# Shaping a minibinder against a Treponema YhcH/YjgK/YiaL family protein

Target, a Treponema YhcH/YjgK/YiaL family protein or one domain of it: MIIDTIENIEKYAAAFPQLKTVAAVLRSGKAETAMTGSYTTDDASVRYSVSEYQTRTKGTKGYETHRHAADVQFIVSGEEIIDVCENTGMKAQSEYDAESDIQFFDGELATTYIAKPGKFIVLFPGEGHEPCISAKNPETVRKIVFKLAM

Starting binder, 69 residues: GESEEERKRRVAKRLKLRKLLIKRLQEEGYSFDRAKATAKKLVEQADENLPEEDFEEVVSEFIEEFLSQ

In silico complex, binder last:
Amino acid sequence: MIIDTIENIEKYAAAFPQLKTVAAVLRSGKAETAMTGSYTTDDASVRYSVSEYQTRTKGTKGYETHRHAADVQFIVSGEEIIDVCENTGMKAQSEYDAESDIQFFDGELATTYIAKPGKFIVLFPGEGHEPCISAKNPETVRKIVFKLAM
Amino acid sequence: GESEEERKRRVAKRLKLRKLLIKRLQEEGYSFDRAKATAKKLVEQADENLPEEDFEEVVSEFIEEFLSQ
């Protein structure tokens, strides 16, 4: 897991070259102004989606994991909480869905990340996370999520 | 049997239903990834012959039942 400001994202690119593509897309302004949907980039291993949704109180839905992609998440507008669970002691709630590259787990809360414009989080394969949680009250969030194939 | 044109129309209807479910789940605070996985399962439970005029009602019922759990 990496948490930093957008200005610092390229300092991680020596270890994760796909972040150069992420930075380039963000600098272009294309993702911030795009219609909601799924998009490709000039790098076949990097794609992104743009979503708008209403945040909700944390429930019993469990933590999401991905096996074949890292997430890089950016808030365009609004604010949400993303909870990240402990890497040990996770118990599967679902079978792995290869089409969506997702599996759900129960786990213990390890980290609460407050996602706001100007910040990003990288969630690597196997790191369980629950996004879209209201920080205070339900609010509309517009978010960009890059998927870095690994 | 089913003609190629009928099959294409049926597939297009099922995709439209799945997209509507994804949109409604995201309005309820689901991440895009979770909404896609959830919608896939809910569409599999829907009547294969569900007419399009009933989509909004059925989707609302699915969302209400699902969220009440």

The site combines strands, which carry Y53, Q54, E64, F104 and K147, with loops bearing R56, K61, G62, H66, D97, E99 and S100. The binder meets it with helix 1, helix 2 and the loop between them. Nothing here is measured: every structure and effect is a prediction. Each mutant is compared with the parent, the best design so far.

## 1. K41Q

K41Q comes out behind in the prediction. The lysine, on binder helix 2, has no steady contact with the target, yet the mutant cannot be placed with confidence. The contacts do not explain why.

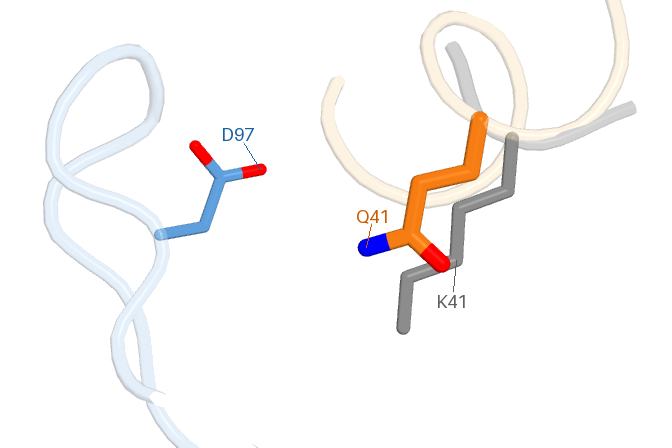
K41Q overlaid on the parent's pose near target D97, with the old side chain gray, the new one orange and the target blue. Each close-up shows one of several predicted models, with close polar atoms joined by dashes; only those that persist from model to model count as bonds in the text.

## 2. R34Q

With R34Q, predicted affinity decreases. From helix 2, R34 hydrogen-bonds to the backbone of target K61 and G62 and lies against K61 and F104. The mutant has no reliable pose, perhaps because the shorter, neutral glutamine cannot match the arginine's reach.

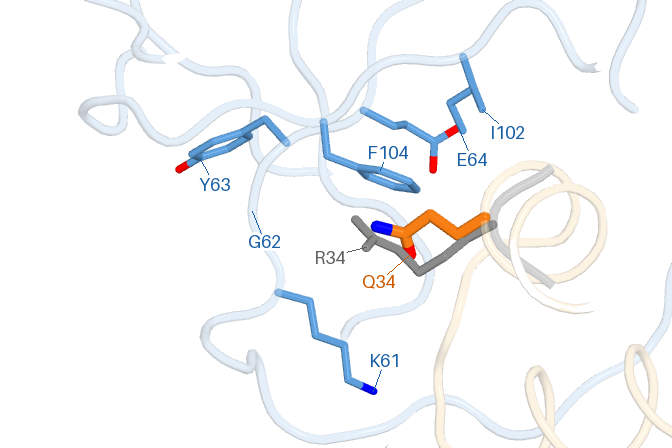
R34Q beside target K61, G62 and F104.

## 3. E27F, E28L and Y30Q

Together, E27F, E28L and Y30Q have a negative predicted effect. On helix 1, E27 has no lasting contact, while E28 makes a salt bridge and a backbone hydrogen bond with target R56. Loop residue Y30 rests on target K61. Losing the acid or the ring could matter, but the mutant's placement is uncertain and the replacements cannot be separated.

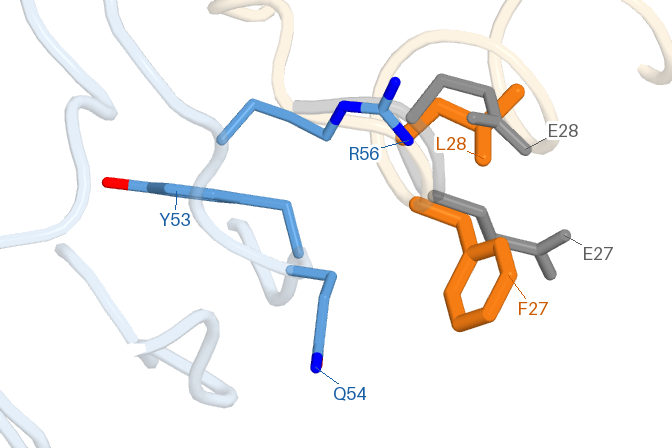
E27F and E28L overlaid on the parent's pose near target Y53, Q54 and R56.

## 4. K36R

K36R is predicted to bind much more tightly and becomes the parent. The helix 2 lysine sits near the like charge of target R47, whereas the arginine only grazes target S100. Relief of repulsion is plausible, though the charge is unchanged and so light a contact hardly explains the gain.

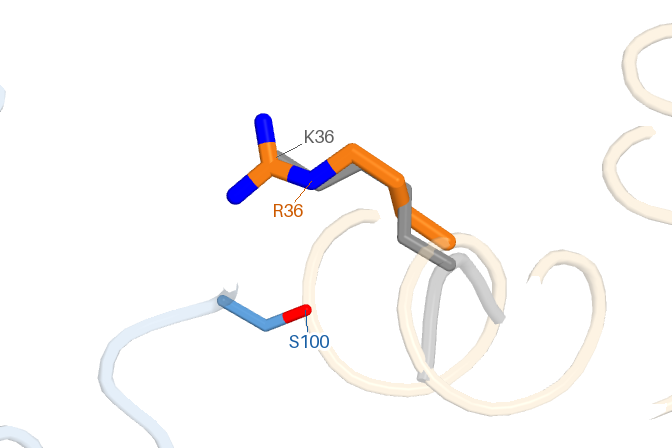
K36R beside target S100.

## 5. K40R, K41Q and F66Y

With K40R, K41Q and F66Y, predicted affinity increases, and all three carry forward. R40 keeps the lysine's salt bridges to target D97 and E99, while Q41 brushes D97. On helix 3, Y66 gains packing and a backbone hydrogen bond with target K61.

Elsewhere, binder G29 takes over from E27 in making a backbone hydrogen bond with target R56, Y30 settles against R56, and E44 approaches the like charge of target E99. No single replacement can take the credit, and K41Q on its own was unfavorable in the starting design.

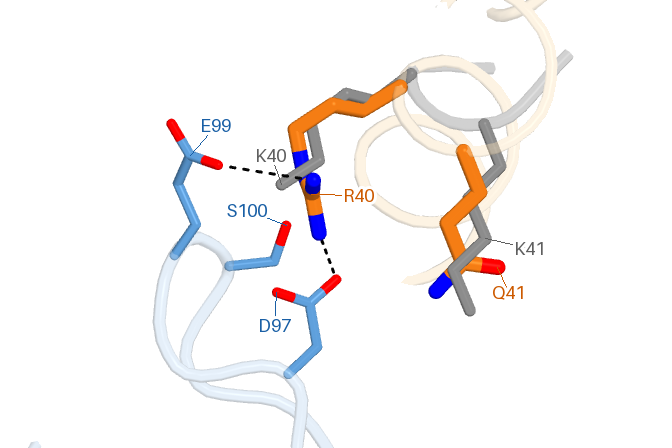
K40R and K41Q beside target D97, E99 and S100.

## 6. D33L

D33L is expected to be a much weaker binder. D33, on helix 2, forms a salt bridge with target K147, and both hydrogen-bonds to and packs against H66. Leucine removes a charge near the target's acidic E64 and D71, but leaves no dependable pose. The polar partnerships apparently outweigh that repulsion.

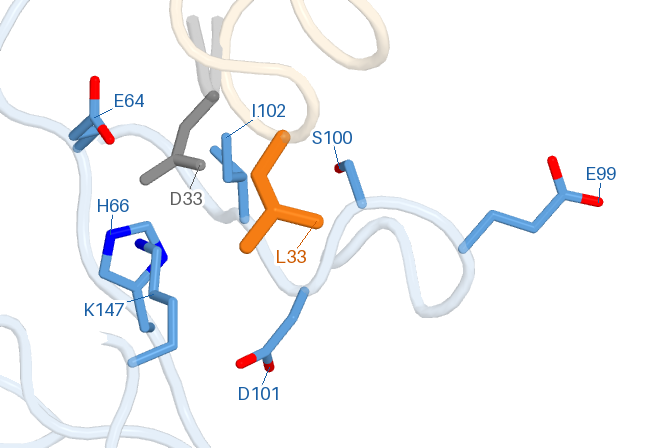
D33L among target E64, H66 and K147.

## 7. R34H

For R34H the predicted effect is negative. Histidine still lies against target K61 and F104 but loses the hydrogen bonds to the K61 and G62 backbone. Binder Y30 also leaves K61, G29 loses a main-chain bond with target Q54, and E44 moves away from E99. Packing alone seems insufficient here.

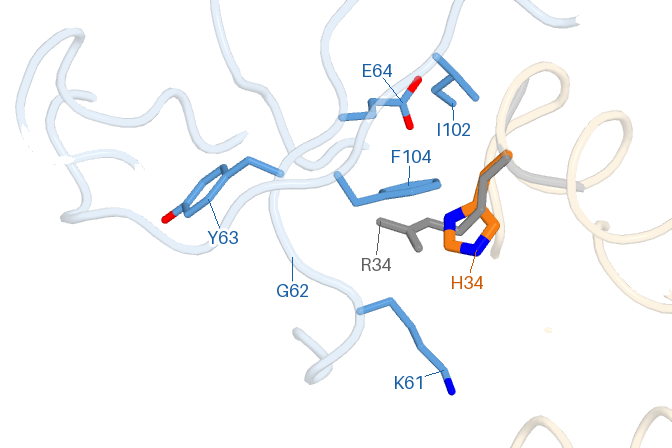
R34H beside target K61, G62 and F104.

## 8. E27R, L42R and Y66F

The mutant with E27R, L42R and Y66F comes out ahead in the prediction and is the new parent. Position 27 still only skims target Q54, and position 42, on helix 2, still has no steady contact. F66 keeps both interactions with target K61, so they do not need the tyrosine hydroxyl. Binder Q26 gains a main-chain hydrogen bond with Q54, and Q41 a hydrogen bond to target D97. These may account for the gain, though which replacement brings them about is unclear.

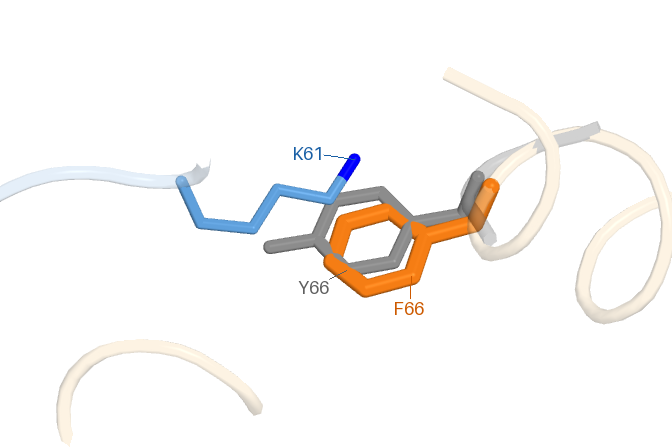
Y66F beside target K61.

## 9. G29Q, Y30F and R36I

Combining G29Q, Y30F and R36I sharply decreases predicted affinity. In the parent, the G29 backbone bonds to target R56, Y30 lies against R56 and K61, and R36 grazes S100. The mutant has no convincing pose. Phenylalanine preserves the ring, but its effect is hidden among the other changes.

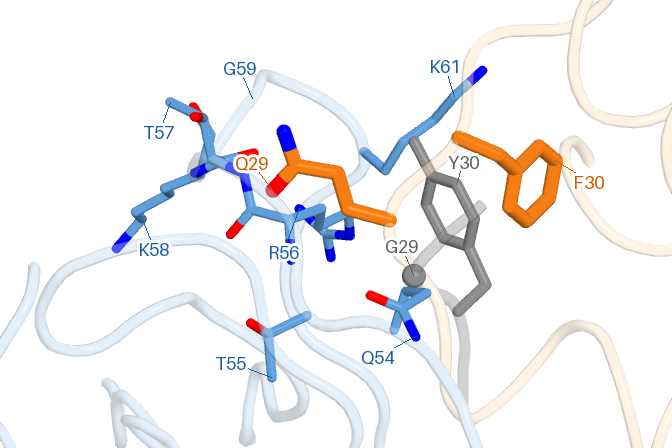
G29Q and Y30F overlaid on the parent's pose near target R56 and K61.

## 10. Q26N

Q26N is predicted to bind more weakly. Both amides, on helix 1, pack against target Y53 and keep the main-chain bond with Q54. The shorter asparagine is generally less comfortable in a helix, but the contacts themselves offer no explanation.

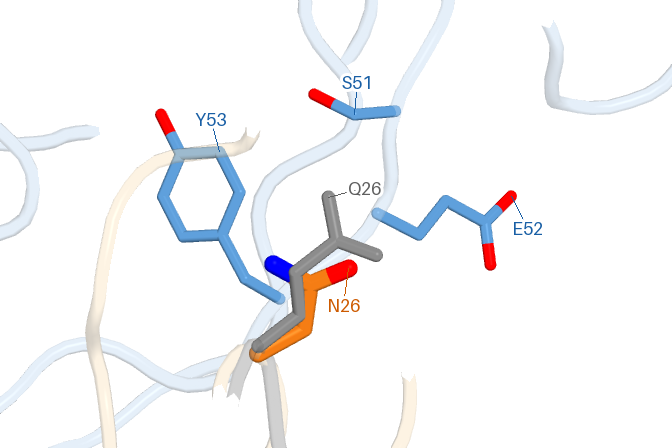
Q26N beside target S51, E52 and Y53.

## 11. A37E, R40K and E44K

A37E, R40K and E44K, all on helix 2, come out far behind in the prediction, with no trustworthy pose. A37 lightly touches target D97, S100 and I102, so glutamate may add bulk and repulsion beside an acidic loop. R40, which bridges to D97 and E99 and now hydrogen-bonds to S100, also changes. Any benefit from reversing the charge of binder E44 near E99 is masked.

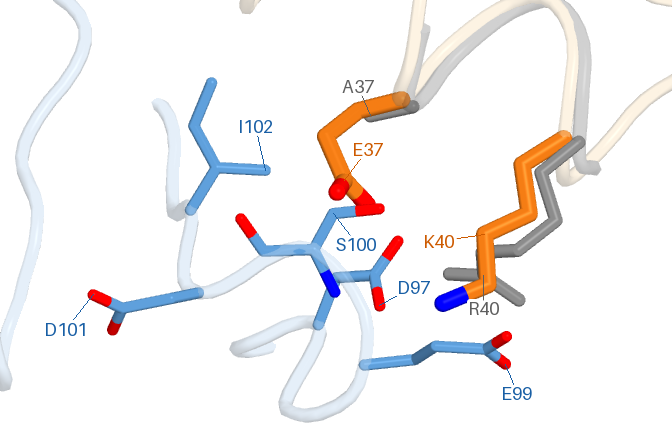
R40K and A37E overlaid on the parent's pose near target D97, E99, S100 and I102.

## 12. R27E, S31G and R40K

The R27E, S31G and R40K mutant is expected to be a weaker binder. Position 27 still skims target Q54. In the binder's loop, glycine gives up the serine's hydrogen bond to target E64 and merely brushes C132. K40 retains the salt bridges but not the bond to S100, and binder Q41 lets go of D97. The lost hydrogen bonds may share the blame.

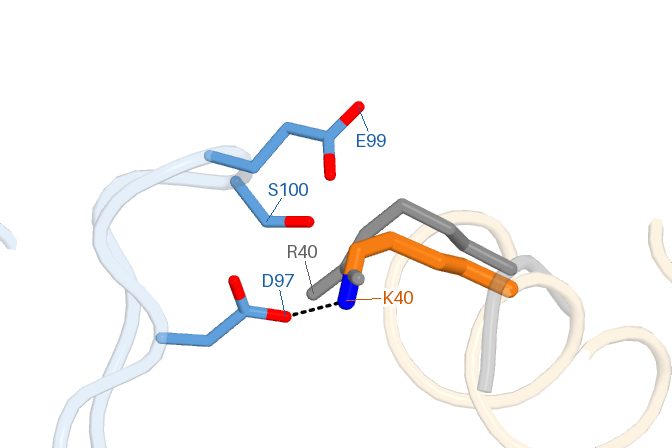
R40K beside target D97, E99 and S100.

## 13. G29T, Y30K and R34I

With G29T, Y30K and R34I, the predicted effect is strongly negative and the binding mode unresolved. Threonine restricts the loop, lysine puts a positive charge where the ring met target R56 and K61, and isoleucine cannot supply the arginine's bonds to the target backbone. Any of these could contribute.

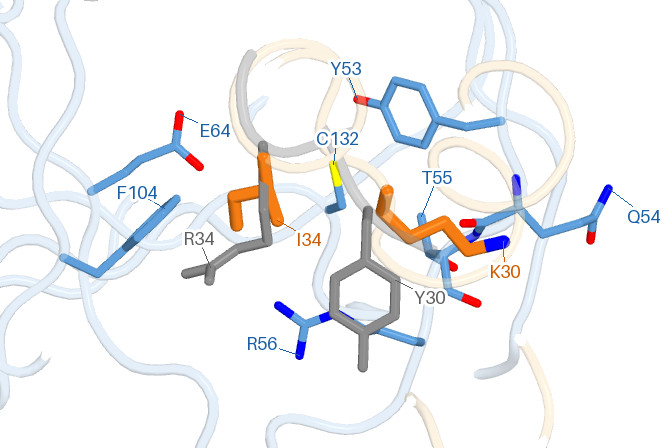
R34I and Y30K overlaid on the parent's pose near target R56, E64 and F104.

## 14. Y30M

Y30M greatly decreases predicted affinity. Methionine abandons target R56 and K61 and only grazes C132. Binder S31 now packs against target P131, while Q26 and F66 lose their backbone bonds with Q54 and K61. The flat tyrosine ring probably steadies a wider stretch of the interface than it touches.

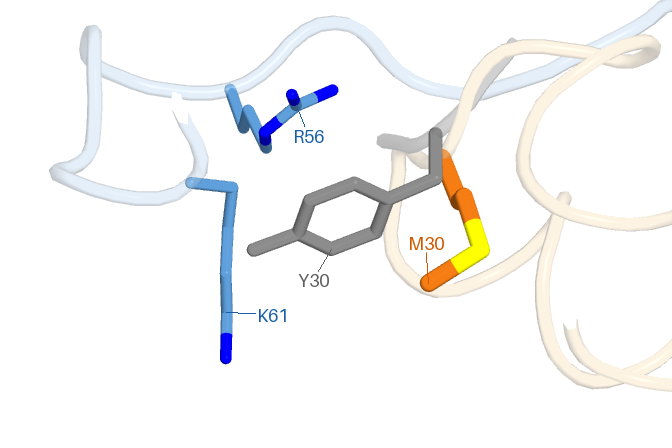
Y30M beside target R56 and K61.

## 15. G29E

G29E is predicted to bind far more weakly, and no clear pose emerges. An acid might seem suited to target R56, but G29 engages that residue through its backbone. The loop probably needs glycine's small size or conformational freedom, which fits every replacement tried here.

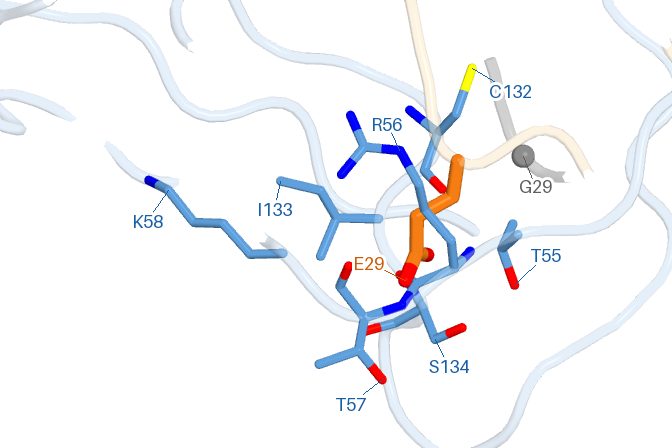
G29E overlaid on the parent's pose near target R56 and C132.

## 16. R27Q, G29K and S31A

R27Q, G29K and S31A together fall far behind in the prediction, without a reliable placement. R27 has only a glancing contact with target Q54, but alanine lacks the serine hydroxyl that bonds to E64, and the glycine beside R56 is again lost. Their separate costs are unknown.

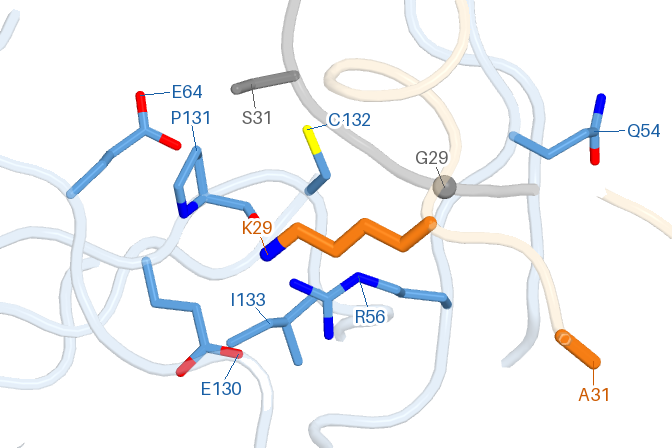
G29K and S31A overlaid on the parent's pose near target R56, E64 and C132.

## The final design

The best design is mutant 8: GESEEERKRRVAKRLKLRKLLIKRLQREGYSFDRARATARQRVEQADENLPEEDFEEVVSEFIEEFLSQ

It differs from the start by E27R, K36R, K40R, K41Q and L42R. It is predicted to bind much more tightly, with a confidently modelled interface.

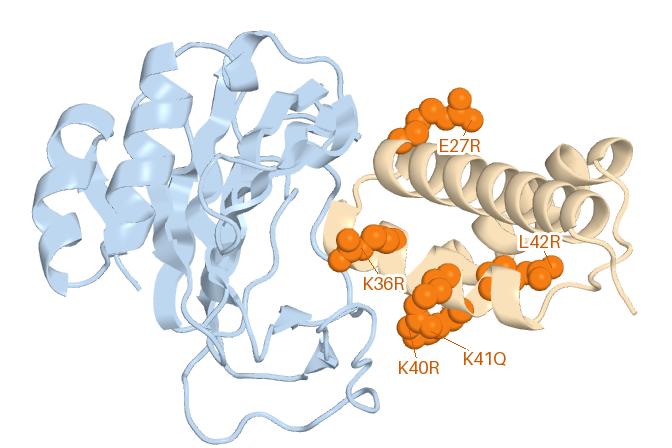
The final complex, with the target pale blue, the binder pale orange and the changed side chains as orange spheres.

## What the target wants

The predictions favor a binder loop with glycine at 29 against target R56 and tyrosine at 30 across R56 and K61. On helix 2, they favor aspartate at 33 for H66 and K147, arginine at 34 for the K61 and G62 backbone, and arginine over lysine at 36. At 26, beside target Y53 and Q54, glutamine does better than asparagine.

Support is less direct for serine at 31 facing target E64, a small residue at 37, and arginine at 40 with glutamine at 41 facing the acidic D97 and E99 loop, since their evidence rests on combined replacements. Either aromatic tried at 66 packs against target K61. The changes to avoid are adding a side chain at 29, removing the ring at 30, making 33 hydrophobic and shortening 34.